Student: What is the target, and where does the binder sit?

Tutor: It is an antirestriction protein from Burkholderia, possibly just one domain of it. A nanobody is modelled against a largely helical surface with adjoining loops. Binding here is never measured in an assay: the structures and outcomes are all computed predictions.

Student: Here is the target sequence: MIAANSAEQRDINARLVGTAQRSRFLVDLFGTRLSIAGEARVFGCARRLSTDYTGGYWNFYRLPNGSGYLAPEVPPASGKFDVCIAANSYEGSVSADAFGIIVTSYVLNGLVFDLAQRRLDCDVLADKYHALVNYAKQHDERIEILRAID

And here is the starting nanobody: QVQLQESGGGLVQAGGSLRLSCAASGRTDLIFIMGWFRQAPGKEREFVAAIKWDSGRTYDADSVKGRFAISRDNAKNTVYLQMNSLKPEDTAVYYCAAGAGFFGYSTAERYNYWGQGTQVTVSS

Structure prediction before any mutation:
């Protein structure tokens, strides 16, 4: 039982959502009203941020802090997504997991912007965004993620 | 949700300096970016400078690069625009803006909240 403490401490960060709980996850992350639109925006954002993204199955992940993210199950053949974001001059290569965190952060922020523009309550979505970014700050790829969402 | 109040405008001679301030209040946790725009009579509102709230990263319009500097004071929820080497062409109403999104720092439509503006007049 010698290695269990190190591995278990790292494994408690994100938890894969089972197939039966995927709809509940989307409601928990985006809210009832925006769950379908939020998921659709994730796929649209993925296409915009990386030409390597060609569709496929996405895993959903819950975080211990109450937030979550979506990420492609299968990376590109190279093993990484090349990400290009002209708005902040970011170019980099990231894992499927980091790519998912980046895309989900952009979608949450975009929804916060949209609700704020309409003077609608965006508190829960803003909390989800900040909690996801706090998780990202401790991620193995934090430098790339934080530069991409800057 | 967020209120912005500019101060520091006024009349200054060409070559002079002025510092604008913008204090944010209300739901300041919704602020991801703050910026300054300006509008001269008969012209469209144009981007001047912006600062990302978390990283402190700054952006300047080419027309003011090297002369203006944006900064922030986290404790006071305030951003500043230091304007040096002022020219008559800098005469405008200056608007503070804040955005809940981090896209399009130079595009006014990406900012959700606006101040009422402060006049800067640069005499020759």
């Amino acid at each position: 039982m010698i290695a269990a403490n190190s591995a278990e401490q790292r494994d408690i960060n994100a938890r894969l959502v089972g197939t039966a709980q995927r709809s509940r996850f989307l409601v928990d992350l985006f809210g009832t009203r925006l769950s379908i639109a939020g998921e659709a925006r994730v796929f649209g954002c993925a296409r915009r941020l990386s030409t390597d993204y060609t569709g496929g199955y996405w895993n959903f992940y819950r975080l211990p802090n109450g937030s979550g993210y979506l990420a492609p199950e299968v990376p590109p053949a190279s093993g990484k997504f090349d990400v290009c974001i002209a708005a902040n001059s970011y170019e980099g290569s990231v894992s499927a997991d980091a790519f998912g965190i980046i895309v989900t952060s952009y979608v949450l922020n975009g929804l916060v912007f949209d609700l704020a523009q309409r003077r609608l309550d965006c508190d829960v979505l803003a909390d989800k965004y900040h909690a996801l970014v706090n998780y990202a700050k401790q991620h193995d790829e934090r430098i790339e993620i934080l530069r991409a969402i800057d | 949700q967020v209120q912005l109040q500019e101060s520091g405008g006024g009349l200054v001679q060409a070559g002079g300096s002025l510092r604008l301030s913008c204090a944010a209040s209300g739901r300041t946790d919704l602020i991801f970016i703050m910026g300054w725009f300006r509008q001269a009579p008969g012209k469209e509102r144009e981007f001047v400078a912006a600062i990302k709230w978390d990283s402190g990263r700054t952006y300047d319009a080419d027309s003011v690069k090297g002369r203006f500097a944006i900064s922030r004071d986290n404790a006071k929820n305030t951003v500043y625009l230091q304007m040096n080497s002022l020219k008559p062409e800098d005469t405008a109403v200056y608007y503070c803006a804040a955005g809940a999104g981090f896209f399009g720092y130079s595009t006014a439509e990406r900012y959700n909240y606006w101040g009422q503006g402060t006049q800067v007049t640069v005499s020759s």

Numbering runs sequentially along each chain, with no antibody scheme. How do the two meet?

Tutor: The binder's CDR1 lies near the target's Cys122, Asp123, Tyr129 and His130, and CDR2 reaches the terminal Asp150. CDR3 follows the helix bearing the target's Tyr106, Asn109, Phe113 and Gln117. This design is our current lead, and each variant is built on the lead and compared with it.

Student: What does Asn112Gln do in the binder's CDR3?

Tutor: It is predicted to be deleterious. Asn112 packs against the target's Phe113 and hydrogen bonds to its backbone and to Gln117. The longer glutamine keeps the Gln117 bond and reaches Ala116 and Arg119, but gives up the Phe113 backbone bond. That exchange may be a poor one here, so Asn112 stays.

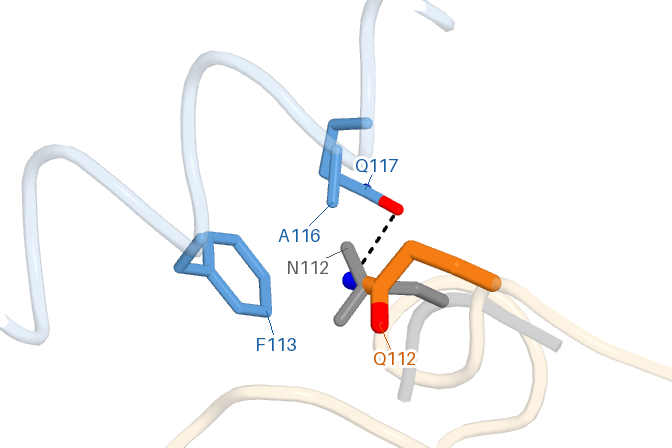
Asn112Gln beside the target's Phe113, Ala116 and Gln117, with the old side chain gray, the new one orange and target residues blue. Dashes in these pictures mark polar contacts in a single prediction; the discussion ignores those that don't recur across predictions.

Student: And an aromatic ring there, Asn112Phe?

Tutor: That is predicted to be strongly deleterious, leaving no reliable binding pose. A ring might seem a good partner for the target's Phe113, but it is bulky and cannot make asparagine's side-chain hydrogen bonds.

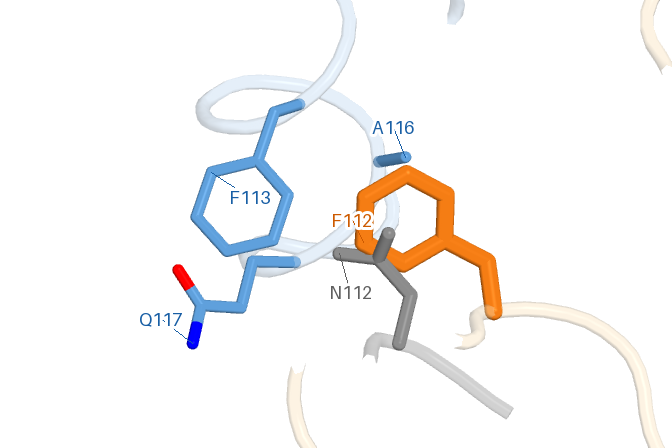
Asn112Phe with the target's Phe113, Ala116 and Gln117.

Student: What about Asn112Leu?

Tutor: It too is predicted to be strongly deleterious, and the nanobody cannot be placed with confidence. Leucine is close to asparagine in size, which suggests that losing the polar amide matters, beyond any problem of bulk.

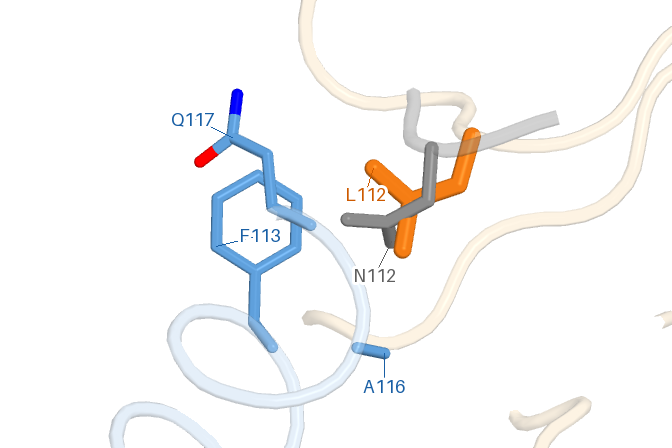
Asn112Leu with the target's Phe113, Ala116 and Gln117.

Student: In CDR2, how does Lys52Glu fare?

Tutor: The reversal is predicted to be highly deleterious, with no dependable pose. The binder's Lys52 lies against the target's Asp150 and hydrogen bonds to its backbone. Glutamate probably fails because it puts negative charge beside an acidic chain end.

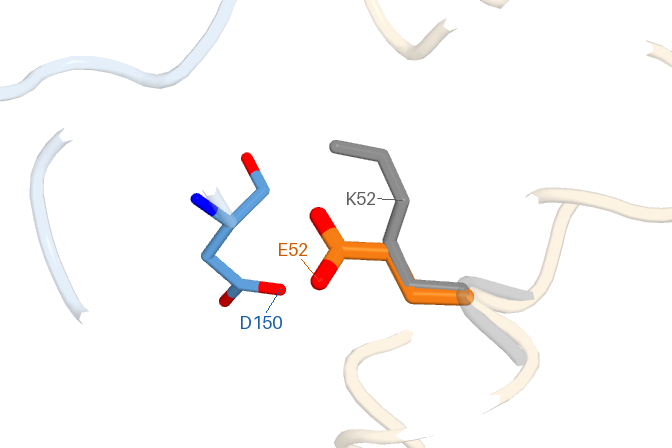
Lys52Glu, laid onto the earlier design's pose, with the target's Asp150.

Student: Back in CDR3, what about Arg110Ser?

Tutor: This mutation is predicted to be strongly deleterious, and again no convincing complex forms. The binder's Arg110 only grazes the target's Phe113, so the contacts don't explain so large an effect. Arginine may help shape the loop.

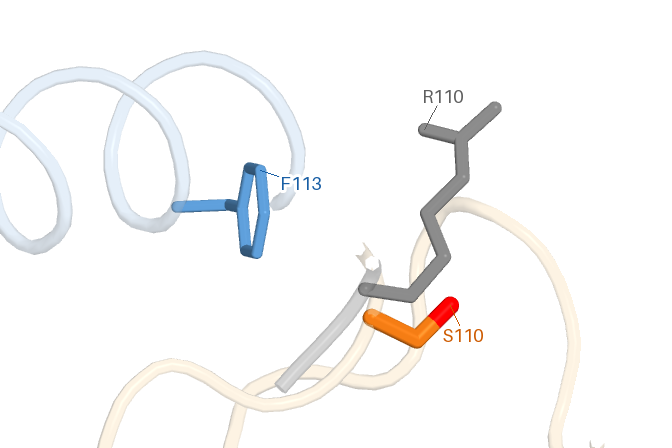
Arg110Ser, laid onto the earlier design's pose, with the target's Phe113.

Student: What happens with Asp29Ser in CDR1?

Tutor: It is predicted to be strongly beneficial, and this variant becomes the current lead. Both residues hydrogen bond to the target's His130 through their own backbone. Elsewhere, the binder's Phe103 gains packing on the target's Asn88, and its Glu109 a backbone bond to Gln117. The local contact doesn't explain the gain, but shedding a negative charge near the target's Asp123 and Asp127 may help.

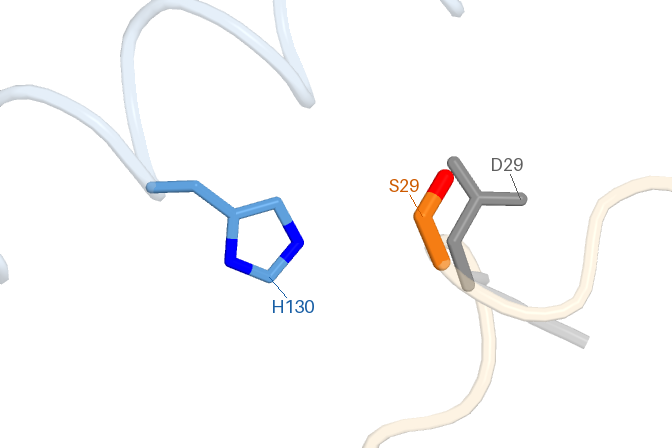
Asp29Ser with the target's His130.

Student: With Ser29 in place, what does Phe102Asn do in CDR3?

Tutor: The change is predicted to be beneficial and joins the lead. Phe102 rests among the target's Tyr106, Asn109, Tyr129 and Ile149. Asparagine keeps the backbone bond to Asn109 and the packing on Tyr106, and adds hydrogen bonds to Tyr106 and the backbones of Ile149 and Asp150. The binder's Phe32 and Phe103 also change partners. An amide plausibly suits the exposed backbone at the target's chain end better than a ring does.

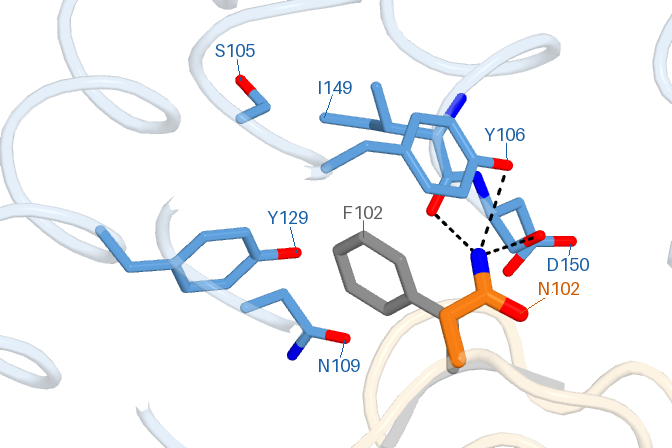
Phe102Asn among the target's Ser105, Tyr106, Asn109, Tyr129, Ile149 and Asp150.

Student: How does Asn112Val do on this lead?

Tutor: Valine is predicted to be deleterious. It packs against the target's Phe113, Ala116 and Gln117, but the hydrogen bonds to Phe113, Gln117 and, in this lead, Arg119 disappear. The binder's Asn102 also loses touch with Tyr106. As with leucine and phenylalanine, a nonpolar side chain seems a poor substitute for the amide.

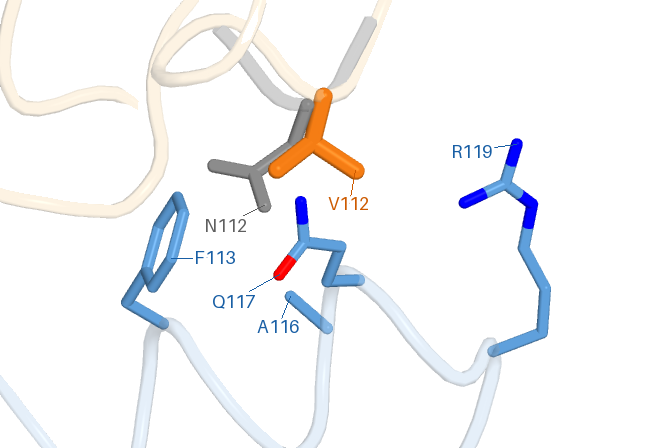
Asn112Val with the target's Phe113, Ala116, Gln117 and Arg119.

Student: And Leu30Phe in CDR1?

Tutor: It is predicted to be deleterious. Leucine sits against the target's Cys122, and the ring adds the target's Val112. However, the binder's Arg27 stops packing on Asp123, while its Arg57 and Asn102 lose bonds to the backbones of Asn88 and Asp150. The larger side chain may nudge the other loops out of position.

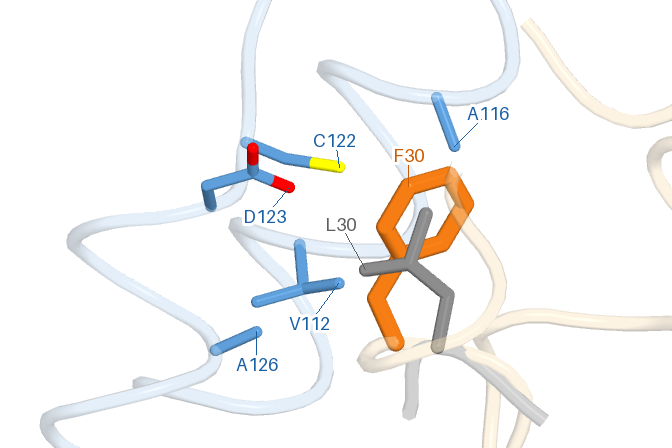
Leu30Phe among the target's Val112, Ala116, Cys122, Asp123 and Ala126.

Student: What about Asp54Ile in CDR2?

Tutor: That one is predicted to be neutral, so the lead is unchanged. Asp54 has no lasting contact with the target, and isoleucine only brushes Tyr129. The binder's Phe32 moves from Asp150 to Tyr129 and His130, while its Arg57 and Asn102 lose bonds to Asn88 and Tyr106. The gains and losses appear to cancel.

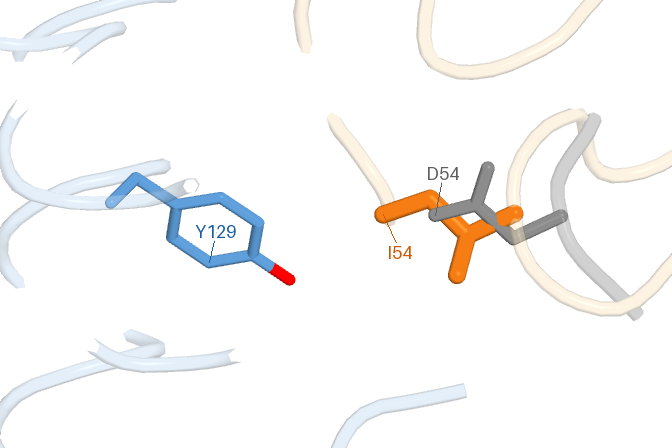
Asp54Ile with the target's Tyr129.

Student: What does Gly99Arg do in CDR3?

Tutor: It is predicted to be strongly deleterious. Glycine makes no consistent contact, whereas arginine packs on the target's Phe113. But the nanobody shifts, and the binder's neighbouring Ala100 loses its backbone bond to Asn109. Perhaps there is no room for a long side chain, or the loop needs glycine's flexibility.

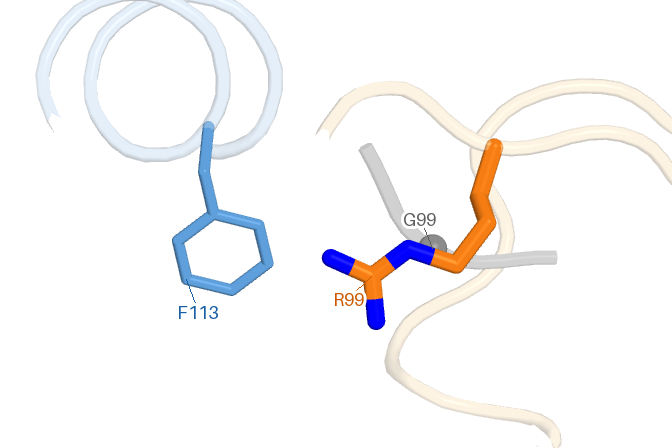
Gly99Arg with the target's Phe113.

Student: Returning to binder position 102, how about Asn102Thr?

Tutor: Threonine is predicted to be deleterious. It keeps the backbone bond to the target's Asn109 and adds packing and a further bond there, but lets go of Tyr106, Ile149 and Asp150. Polarity alone seems insufficient: asparagine probably has the reach to engage the target's chain end.

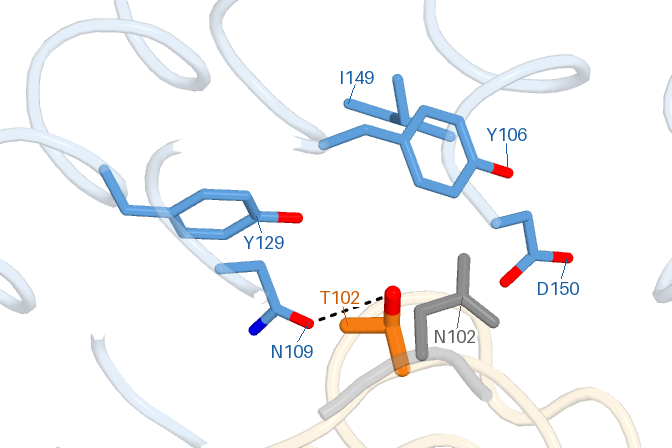
Asn102Thr with the target's Tyr106, Asn109, Tyr129, Ile149 and Asp150.

Student: What if Asp54Ile and Asn112Gln come together?

Tutor: The pair is predicted to be beneficial, and both enter the current lead. Gln112 trades the Phe113 backbone bond for broader packing on the target's Phe113, Ala116 and Gln117, keeping the bonds to Gln117 and Arg119. Ile54 lightly touches Tyr129 and His130. The binder's Phe32 settles on those same residues and its Arg27 gains a salt bridge to Asp121, though the bonds from Arg57 to Asn88 and Asn102 to Tyr106 go.

Neither mutation can take the credit alone. Ile54 is neutral by itself, and Gln112 appears singly only in the starting design, where it is unfavorable. Its effect may depend on Ile54, on the earlier mutations, or on both.

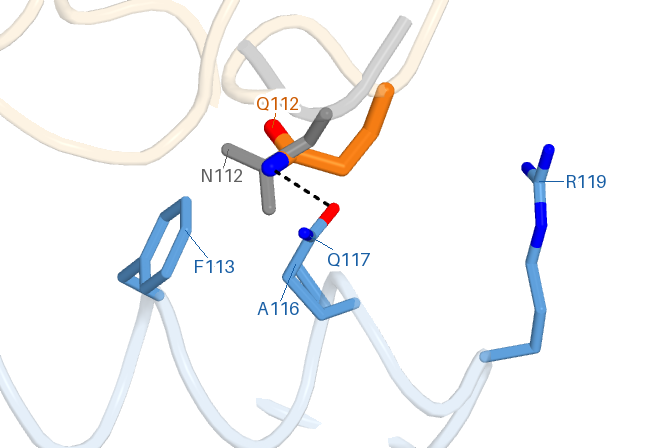
Asn112Gln with the target's Phe113, Ala116, Gln117 and Arg119.

Student: And Phe32Glu in CDR1 together with Asn102Ser in CDR3?

Tutor: Together they are predicted to be strongly deleterious, yielding no trustworthy pose. Glutamate replaces the ring lying on the target's Tyr129 and His130 with a charge, and serine may be too short to reach the Ile149 backbone as asparagine does. Either or both could be responsible.

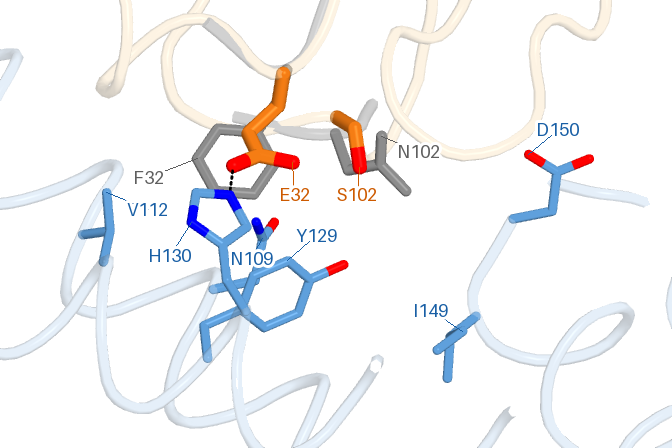
Phe32Glu and Asn102Ser with the target's Asn109, Val112, Tyr129, His130, Ile149 and Asp150.

Student: What about Arg27Lys in CDR1?

Tutor: It is predicted to be neutral, and the lead keeps arginine. Arg27 forms salt bridges with the target's Asp121 and Asp123. Lysine retains the bridge and packing at Asp123 only, suggesting that the Asp121 bridge adds little.

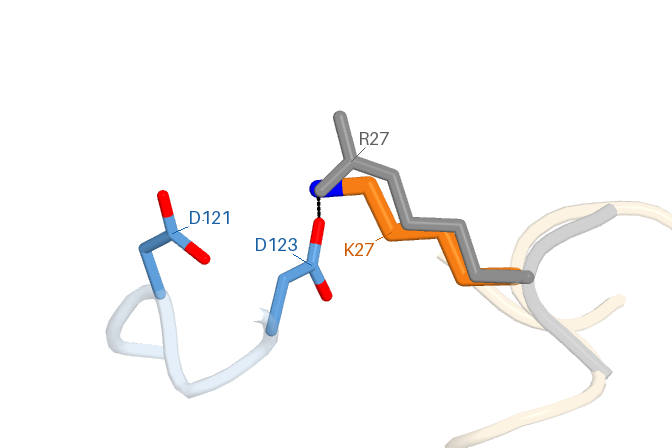
Arg27Lys with the target's Asp121 and Asp123.

Student: Which design comes out best overall?

Tutor: The one carrying Asp29Ser, Asp54Ile, Phe102Asn and Asn112Gln. It is predicted to bind far better than the starting nanobody, with a confidently modelled interface.

Its sequence is: QVQLQESGGGLVQAGGSLRLSCAASGRTSLIFIMGWFRQAPGKEREFVAAIKWISGRTYDADSVKGRFAISRDNAKNTVYLQMNSLKPEDTAVYYCAAGAGNFGYSTAERYQYWGQGTQVTVSS

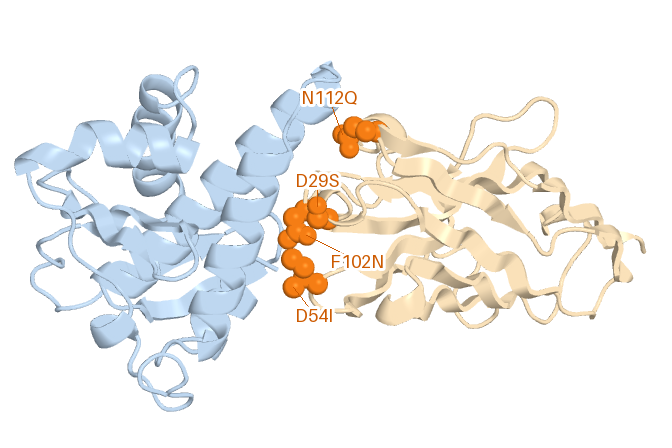
The whole final complex, with the target pale blue, the binder pale orange and side chains that differ from the start as orange spheres.

Student: So what does this target want from a binder?

Tutor: In CDR3, the predictions favor amides: Asn102 to reach the target's Ile149 backbone, and position 112 to hydrogen bond with Gln117, using glutamine in the final combination. They favor keeping Gly99 and Arg110. The binder's Ala100 and Asn102 hold the target's Asn109 through their backbones, while Phe103 packs around Tyr106.

In CDR1 and CDR2, they favor serine over aspartate at 29, leucine over phenylalanine at 30, and Lys52 facing the target's Asp150. Either arginine or lysine at 27 suits Asp123. Phe32 covers Tyr129 and His130 in the best design, though it is never changed alone.

The predictions argue against negative charge at binder positions 29 and 52, nonpolar side chains at 112, and extra bulk at 30 or 99, even where that bulk adds packing.